# Replacements in an antibody against an AsnC/Lrp ligand-binding domain protein

The surface this antibody Fv covers is a lysine-rich helix bearing an aspartate, together with the loop and strand that follow it. It belongs to a transcription regulator AsnC/Lrp ligand-binding domain-containing protein. All structures and binding outcomes here come from computation, not measurement.

Target: MVKSCILVNCKLLKTKKVVDLAKKQPGVKQVFPVHGRWDIAISTDDLDLKSIAEIGMTIYKAEGVEIVETLVGYPEG

Starting design: VH: EVQLVESGGGLVQPGGSLRLSCAASGFTFSDYDMNWVRQAPGKGLEWVSWIYDDGSKAYYADSVKGRFTISRDNAKNSLSLQMNSLRDEDTAVYYCARENSVDYSMAFDVWGQGTTVTVSS VL: DIQMTQSPSSVSASVGDRVTITCRASQGINNELAWYQQKPGKAPKFLIYAASNLASGVPSRFSGSGSGTDFTLTISSLQPEDFATYYCLQANYSPATFGGGTKVEIK

Structure prediction before any mutation:
């Protein structure tokens, strides 16, 4: 079980819709639009890697989504 | 006039199946996510299922997962709920509800009148 | 799952009274809360969205407040037509969850 951060670029007119969809994904903790190189930032609860990938895949397939980058937390050794 | 009308309720035996329909009118149906909500006699409201506006994704309450299937036909402005393996605890009035998001806050802003499902041996 | 806890479960009040109903979320949901009124035998009626904004056609005696985990629905001067059960809802996160309801009785 690891934390993750999922970063999304999407068409401007689709930002609200993509935020709304992301909040619906099981295991998503926070979703908010951001300024900068990314349009949306998503944080998750501690999840297995399959669950994190399923969130990313669902968002990737959404209309207007251009880039999805998943940053998986690493355990402190 | 924005309107949702449910149909297909009735009396069914445990283990049986029933298909509910919801006809939408007065708005662009394909712009909105849709939900089914139920209310057992004398009880509160319970969310049942949600479907995305293009129909590509759906989620279910744990109590119905694997038994119920939500679907939509945007060309016909209709929402459906296929209910299989029905149990006594599925007895309720079933409402379809339109979901709307204002400033990222979601609400069910339009409801149908409900259709009654009774599951009894 | 986000649990929504309403209190009280019921309240008896007279016409003209101020009635306050509370809803508590088990985790922070910002202002992402809706309120509904339901009369016996009827579908729920949409009252408030985003914690504090009145839906179209809702009388101004209804108001909502709160953010985070604690939310309040207030009826400033109870009218006979306000006899109903009131529900809070969060629908932003899956699964969507309702509060248990608060029955307002006029007498």
């Amino acid at each position: 079980m690891v934390k993750s951060c999922i970063l999304v670029n999407c068409k401007l007119l689709k930002t609200k819709k993509v935020v709304d969809l992301a909040k619906k994904q099981p295991g998503v903790k926070q979703v908010f639009p951001v300024h900068g190189r990314w349009d949306i930032a998503i944080s998750t609860d501690d999840l297995d890697l399959k669950s994190i990938a399923e969130i990313g895949m669902t968002i990737y397939k959404a209309e207007g989504v251009e880039i999805v980058e998943t940053l998986v937390g690493y355990p402190e050794g | 006039e924005v309107q949702l009308v449910e149909s297909g309720g009735g009396l069914v035996q445990p283990g049986g199946s029933l298909r509910l329909s919801c006809a939408a009118s007065g708005f662009t149906f394909s712009d909105y996510d849709m939900n089914w909500v139920r209310q057992a006699p004398g009880k509160g409201l319970e969310w049942v299922s949600w479907i995305y506006d293009d129909g590509s994704k759906a989620y279910y309450a744990d109590s119905v997962k694997g038994r119920f299937t939500i679907s939509r036909d945007n060309a016909k402005n209709s929402l459906s709920l296929q209910m299989n393996s029905l149990r006594d605890e599925d007895t309720a009035v079933y409402y379809c509800a339109r979901e709307n998001s204002v400033d990222y806050s979601m609400a069910f802003d339009v409801w149908g009148q409900g259709t009654t499902v009774t599951v009894s041996s | 799952d986000i649990q929504m806890t309403q209190s009280p479960s019921s309240v008896s009040a007279s016409v003209g009274d101020r009635v306050t109903i509370t809803c508590r979320a088990s985790q922070g949901i910002n202002n992402e809360l809706a309120w509904y009124q339901q009369k016996p035998g009827k579908a729920p009626k949409f009252l408030i969205y985003a914690a504090s904004n009145l839906a179209s056609g809702v009388p101004s005696r209804f108001s909502g407040s709160g953010s985070g985990t604690d939310f309040t629905l207030t009826i400033s001067s109870l009218q006979p037509e306000d006899f109903a059960t009131y529900y809070c809802l969060q629908a932003n996160y899956s699964p969507a969850t309702f509060g248990g309801g608060t029955k307002v009785e006029i007498k």

H: and L: mark the antibody's heavy and light chains, and target residues carry no prefix. Numbering is sequential along each chain.

At the start, Lys24 is surrounded by H:Trp50, H:Glu99, L:Ala91 and L:Ser94. Lys23 pairs with L:Glu32, and Lys17 with H:Asp33 and H:Asp53. CDR-H3 covers Lys16 and Asp20, while H:Tyr59 lies against Gln25 and Pro26.

## Trial 1: arginine in place of H:Met106, threonine in place of L:Ser94

This pair is predicted to be beneficial and becomes the running best. In CDR-H3, methionine only rests against Asp20, whereas arginine adds a salt bridge, despite approaching the like-charged Lys24. In CDR-L3, threonine keeps serine's contact with Lys24 and adds a hydrogen bond to that lysine's backbone. Either new bond could explain the gain.

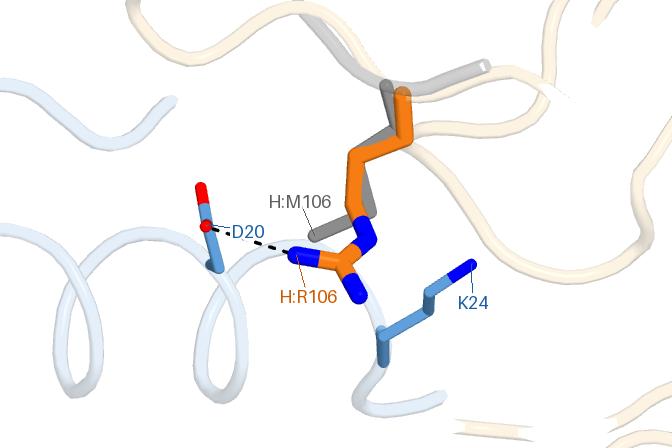
Arginine (orange) in place of H:Met106 (gray), with the target's Asp20 and Lys24 (blue). In every panel, a dashed line is a polar contact in that particular model; the text follows the consensus of the predictions, so the two can differ.

## Trial 2: histidine in place of H:Tyr59, tryptophan in place of L:Glu32

The variant is predicted to bind far more weakly than the running best. The CDR-H2 tyrosine hydrogen-bonds to Gln25, and the CDR-L1 glutamate pairs with Lys23. No reliable pose emerges, but histidine has less reach and tryptophan offers no negative charge.

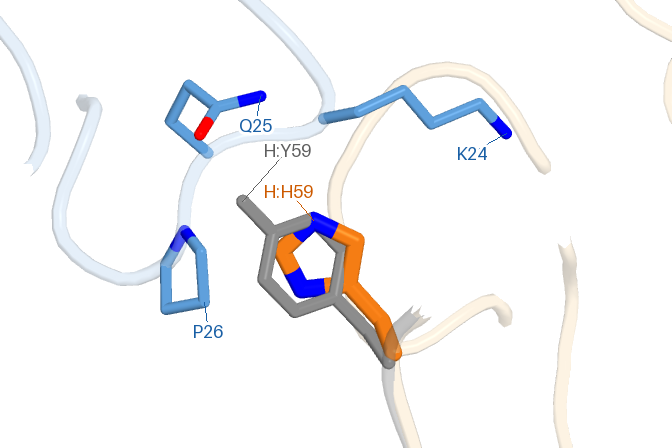
Histidine in place of H:Tyr59, with the target's Lys24, Gln25 and Pro26.

## Trial 3: leucine in place of H:Tyr59, tyrosine in place of L:Asn92

These replacements are predicted to be strongly deleterious. Leucine cannot reproduce the hydrogen bond to Gln25, and a bulky ring replaces a CDR-L3 asparagine that only grazes Lys23 and Lys24. Either might be responsible, as the new geometry is uncertain.

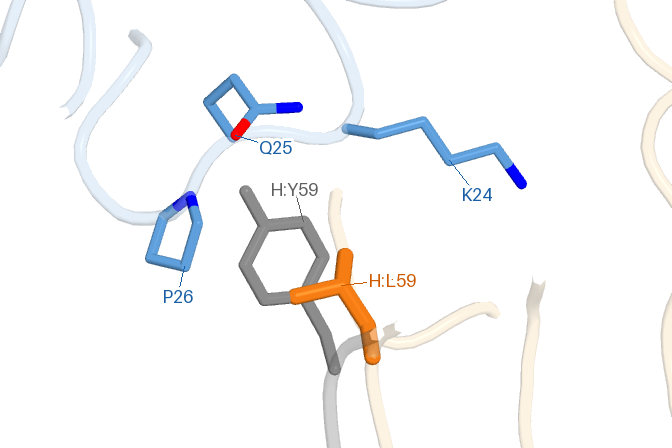
Leucine in place of H:Tyr59, with the target's Lys24, Gln25 and Pro26.

## Trial 4: aspartate in place of H:Tyr104, histidine in place of H:Arg106

The combination is predicted to be neutral, so the running best stands. In CDR-H3, aspartate keeps tyrosine's contact with Lys16 but loses Val19, while histidine meets Asp20 with a hydrogen bond instead of a salt bridge. CDR-H2 releases Lys17 and Leu21 as L:Gln27 and L:Tyr93 engage the strand from Lys29 to Val31, so gains may offset losses.

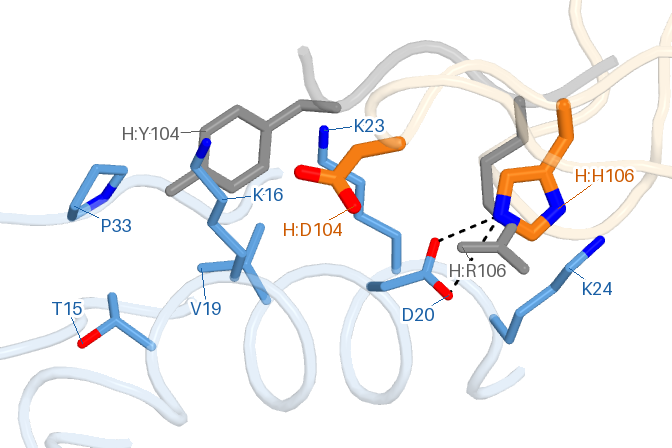
Aspartate in place of H:Tyr104 and histidine in place of H:Arg106, with target residues including Lys16, Val19 and Asp20.

## Trial 5: threonine in place of H:Tyr104, glutamate in place of L:Thr94

Together these are predicted to be severely damaging. They remove the ring lying on Lys16 and Val19 and the threonine bonded to the Lys24 backbone. Neither new residue is placed reliably, though glutamate may be too long for the space beside Lys24.

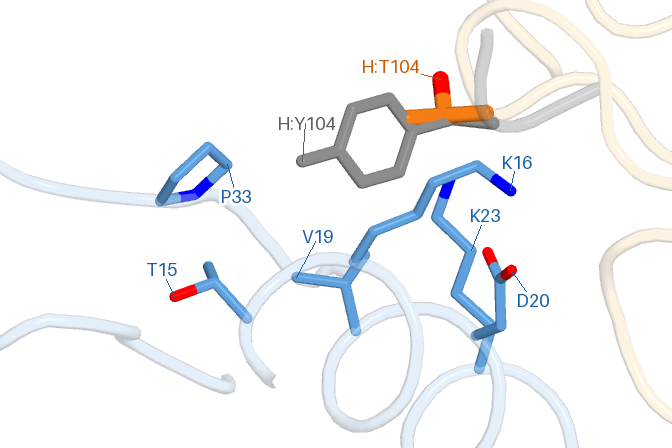
Threonine in place of H:Tyr104, with target residues including Lys16, Val19 and Asp20.

## Trial 6: leucine in place of H:Tyr104, aspartate in place of L:Tyr93

Much weaker binding is predicted. Two aromatic rings disappear, one against Lys16 and Val19, the other, in CDR-L3, against Lys23. Flat rings suit the hydrocarbon stems of lysines, but without a dependable model, lost packing is only a possible cause.

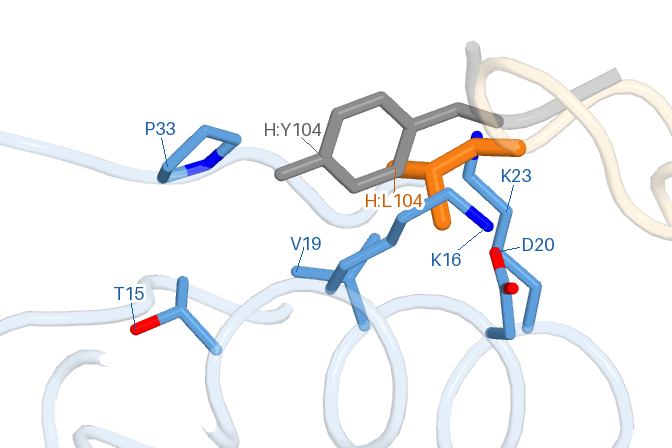
Leucine in place of H:Tyr104, with target residues including Lys16, Val19 and Lys23.

## Trial 7: asparagine in place of H:Lys57, glutamate in place of L:Thr94

This pairing is predicted to be highly deleterious. The CDR-H2 lysine touches and hydrogen-bonds to Thr58, while the variant's contacts are unresolved. Glutamate at L:94 again accompanies a large loss, perhaps because it cannot donate a hydrogen bond as threonine can.

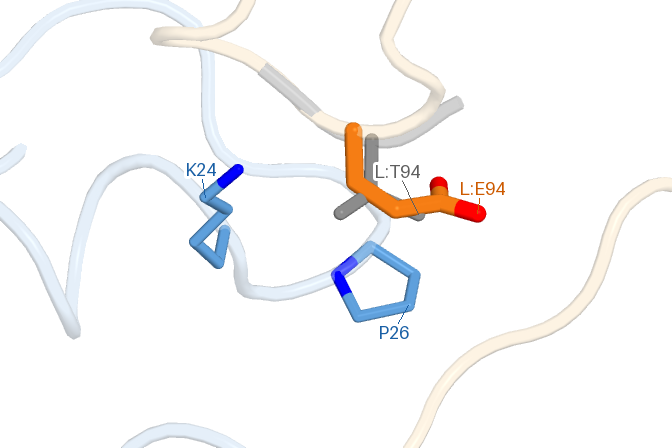
Glutamate in place of L:Thr94, with the target's Lys24 and Pro26.

## Trial 8: aspartate in place of H:Glu99, glutamate in place of L:Asn92

The design is predicted to bind much more weakly. H:Glu99, in CDR-H3, forms a salt bridge with Lys24 that the shorter aspartate may struggle to make. An added acid at L:92, near Lys23 and Lys24, looks complementary, yet no convincing complex results.

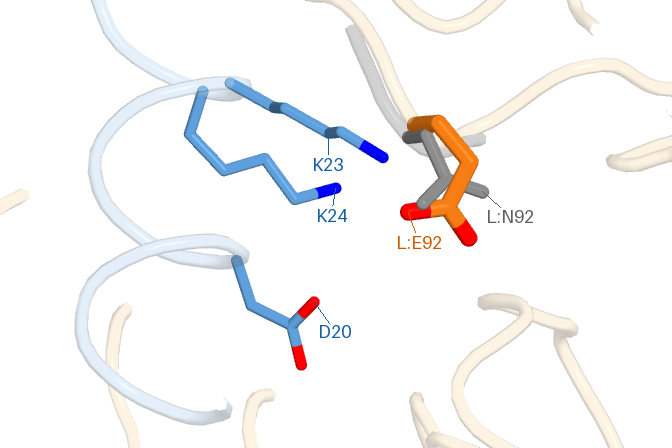
Glutamate in place of L:Asn92, with the target's Asp20, Lys23 and Lys24.

## Trial 9: glutamine in place of L:Glu32, aspartate in place of L:Thr94

Jointly, the replacements are predicted to be very damaging. Glutamine lacks the charge that pairs with Lys23, and aspartate lacks the hydroxyl suited to the Lys24 backbone. Both losses could matter, although the pose is too doubtful to tell.

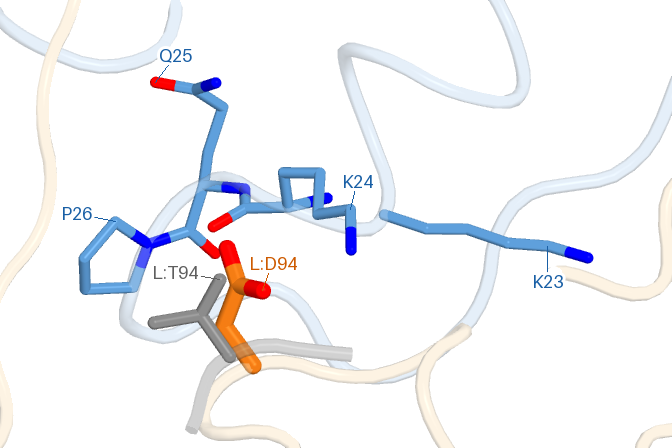
Aspartate in place of L:Thr94, with the target's Lys23 through Pro26.

## Trial 10: isoleucine in place of H:Ser101, glutamine in place of H:Arg106

These CDR-H3 replacements are predicted to be strongly deleterious. Isoleucine rests on Asp20 but forfeits serine's side-chain hydrogen bonds to Lys16 and Asp20. Glutamine hydrogen-bonds to Lys24 but gives up the Asp20 salt bridge. Depriving that carboxylate of two polar partners probably outweighs any relief of repulsion near Lys24.

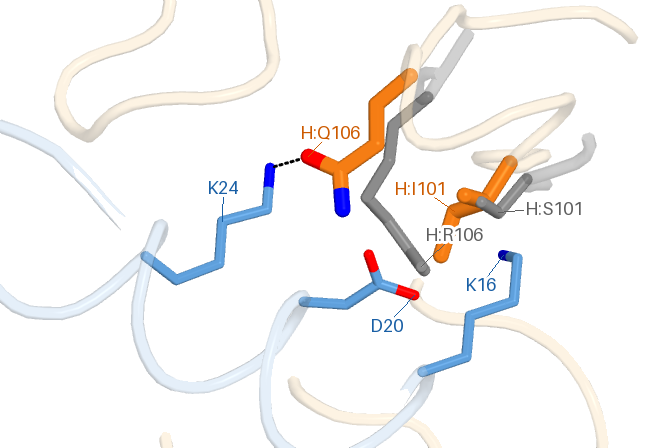
Isoleucine in place of H:Ser101 and glutamine in place of H:Arg106, with the target's Lys16, Asp20 and Lys24.

## Trial 11: tryptophan in place of H:Tyr52, tyrosine in place of H:Arg106

Far weaker binding is expected. The CDR-H2 tyrosine lies against Lys17 and Leu21, where tryptophan may fit poorly, and a neutral ring at H:106 cannot form a salt bridge with Asp20. No trustworthy structure separates these possibilities.

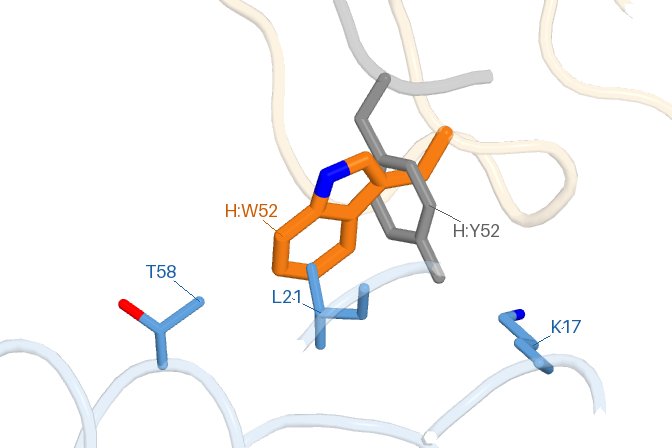
Tryptophan in place of H:Tyr52, with the target's Lys17, Leu21 and Thr58.

## Trial 12: glutamate in place of L:Gln27, glycine in place of L:Thr94

The pair is predicted to be severely damaging. The CDR-L1 glutamine only brushes Lys29, whereas threonine touches Lys24 and bonds to its backbone. Glycine removes that side chain and may loosen CDR-L3, though the variant cannot be positioned with confidence.

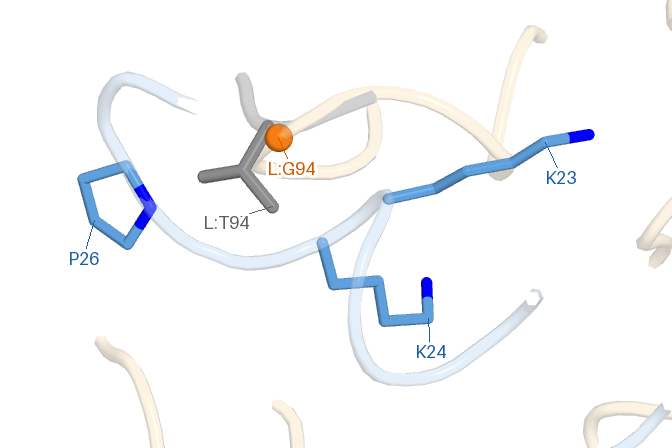
Glycine in place of L:Thr94, with the target's Lys23, Lys24 and Pro26.

## Trial 13: valine in place of H:Ser105, aspartate in place of L:Asn30

This variant is predicted to bind more tightly and becomes the running best. Neither original residue contacts the target steadily, nor does the new CDR-H3 valine, but the CDR-L1 aspartate gives Lys23 a second acidic partner. Elsewhere, H:Asp103 gains a salt bridge with Lys16 and H:Tyr104 settles against Lys17 and Asp20, while CDR-H2 releases Lys17 and Leu21. The added charge pair plausibly helps, and valine may contribute by reshaping its loop.

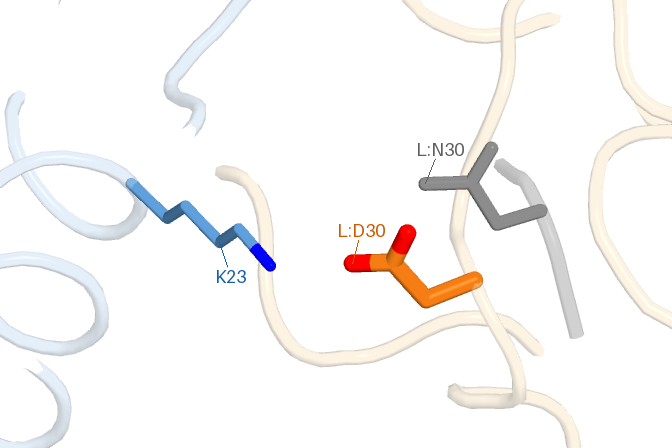
Aspartate in place of L:Asn30, with the target's Lys23.

## Trial 14: leucine in place of H:Arg106, tryptophan in place of H:Phe108

Against the new running best, these CDR-H3 replacements are predicted to be highly deleterious. Leucine touches Asp20 without arginine's salt bridge, and neither ring at H:108 contacts the target steadily. H:Asp33 and H:Tyr52 regain Lys17, but H:Asp103 loses Lys16. The lost charge pairs or internal crowding by tryptophan may be responsible.

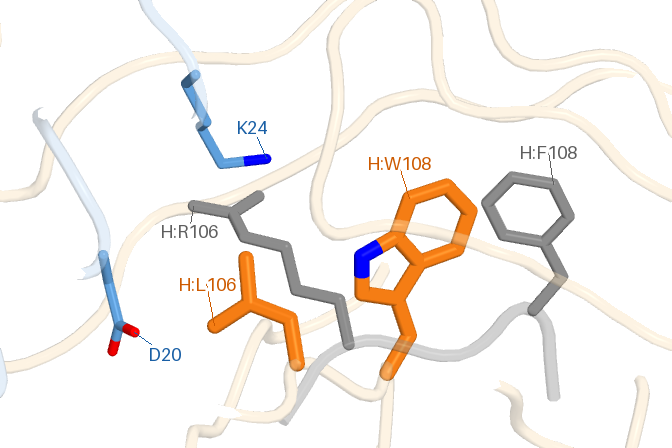
Leucine in place of H:Arg106 and tryptophan in place of H:Phe108, with the target's Asp20 and Lys24.

## Trial 15: aspartate in place of H:Tyr104, tyrosine in place of H:Ala107

The result is predicted to bind far more weakly. Where tyrosine covers Lys16, Lys17 and Asp20, aspartate pairs with Lys17 but presses against the like-charged Asp20, and H:Asp103 again loses Lys16. Neither residue at H:107, also in CDR-H3, makes lasting target contact. Since the same aspartate is tolerated in trial 4, the cost may depend on its changed surroundings or come from the added bulk at H:107.

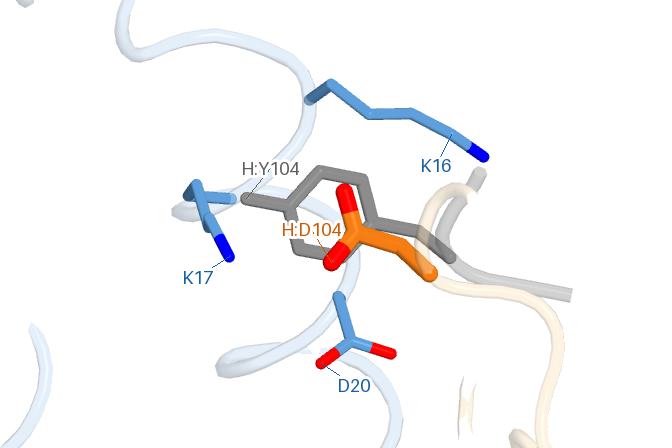
Aspartate in place of H:Tyr104, with the target's Lys16, Lys17 and Asp20.

## The resulting design

The overall best comes from trial 13 and carries H:Val105, H:Arg106, L:Asp30 and L:Thr94. It is predicted to bind far more tightly than the starting design, through a confidently modelled interface.

Final design: VH: EVQLVESGGGLVQPGGSLRLSCAASGFTFSDYDMNWVRQAPGKGLEWVSWIYDDGSKAYYADSVKGRFTISRDNAKNSLSLQMNSLRDEDTAVYYCARENSVDYVRAFDVWGQGTTVTVSS VL: DIQMTQSPSSVSASVGDRVTITCRASQGIDNELAWYQQKPGKAPKFLIYAASNLASGVPSRFSGSGSGTDFTLTISSLQPEDFATYYCLQANYTPATFGGGTKVEIK

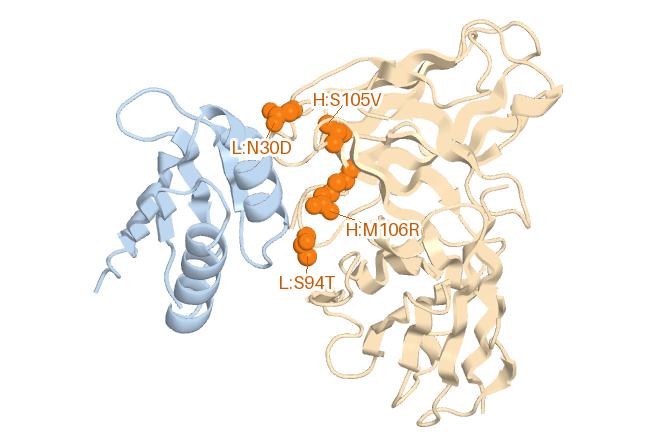
The whole complex, with the target pale blue, the antibody pale orange and the replaced side chains as orange spheres.

## What this target wants

The predictions favor well-placed opposite charges along the helix: H:Glu99 for Lys24, L:Asp30 and L:Glu32 for Lys23, H:Asp103 for Lys16, and H:Arg106 for Asp20. Histidine, which also bonds to Asp20, is tolerated at H:106 in one pairing.

They also favor aromatic rings against the lysines, with H:Trp50 and H:Tyr59 at Lys24, H:Tyr104 at Lys16 and Lys17, and L:Tyr93 at Lys23 and Lys29. A small hydroxyl-bearing residue at L:94 suits the Lys24 backbone.

Because every replacement comes in a pair, single-position preferences remain inferences. Within that limit, the predictions argue against acids or glycine at L:94, shortening H:Glu99, neutralizing L:Glu32, replacing H:Tyr59, or leaving Asp20 without a polar partner at H:106. Even on this basic surface, an added acid appears advantageous only where it reaches a lysine without displacing a useful side chain.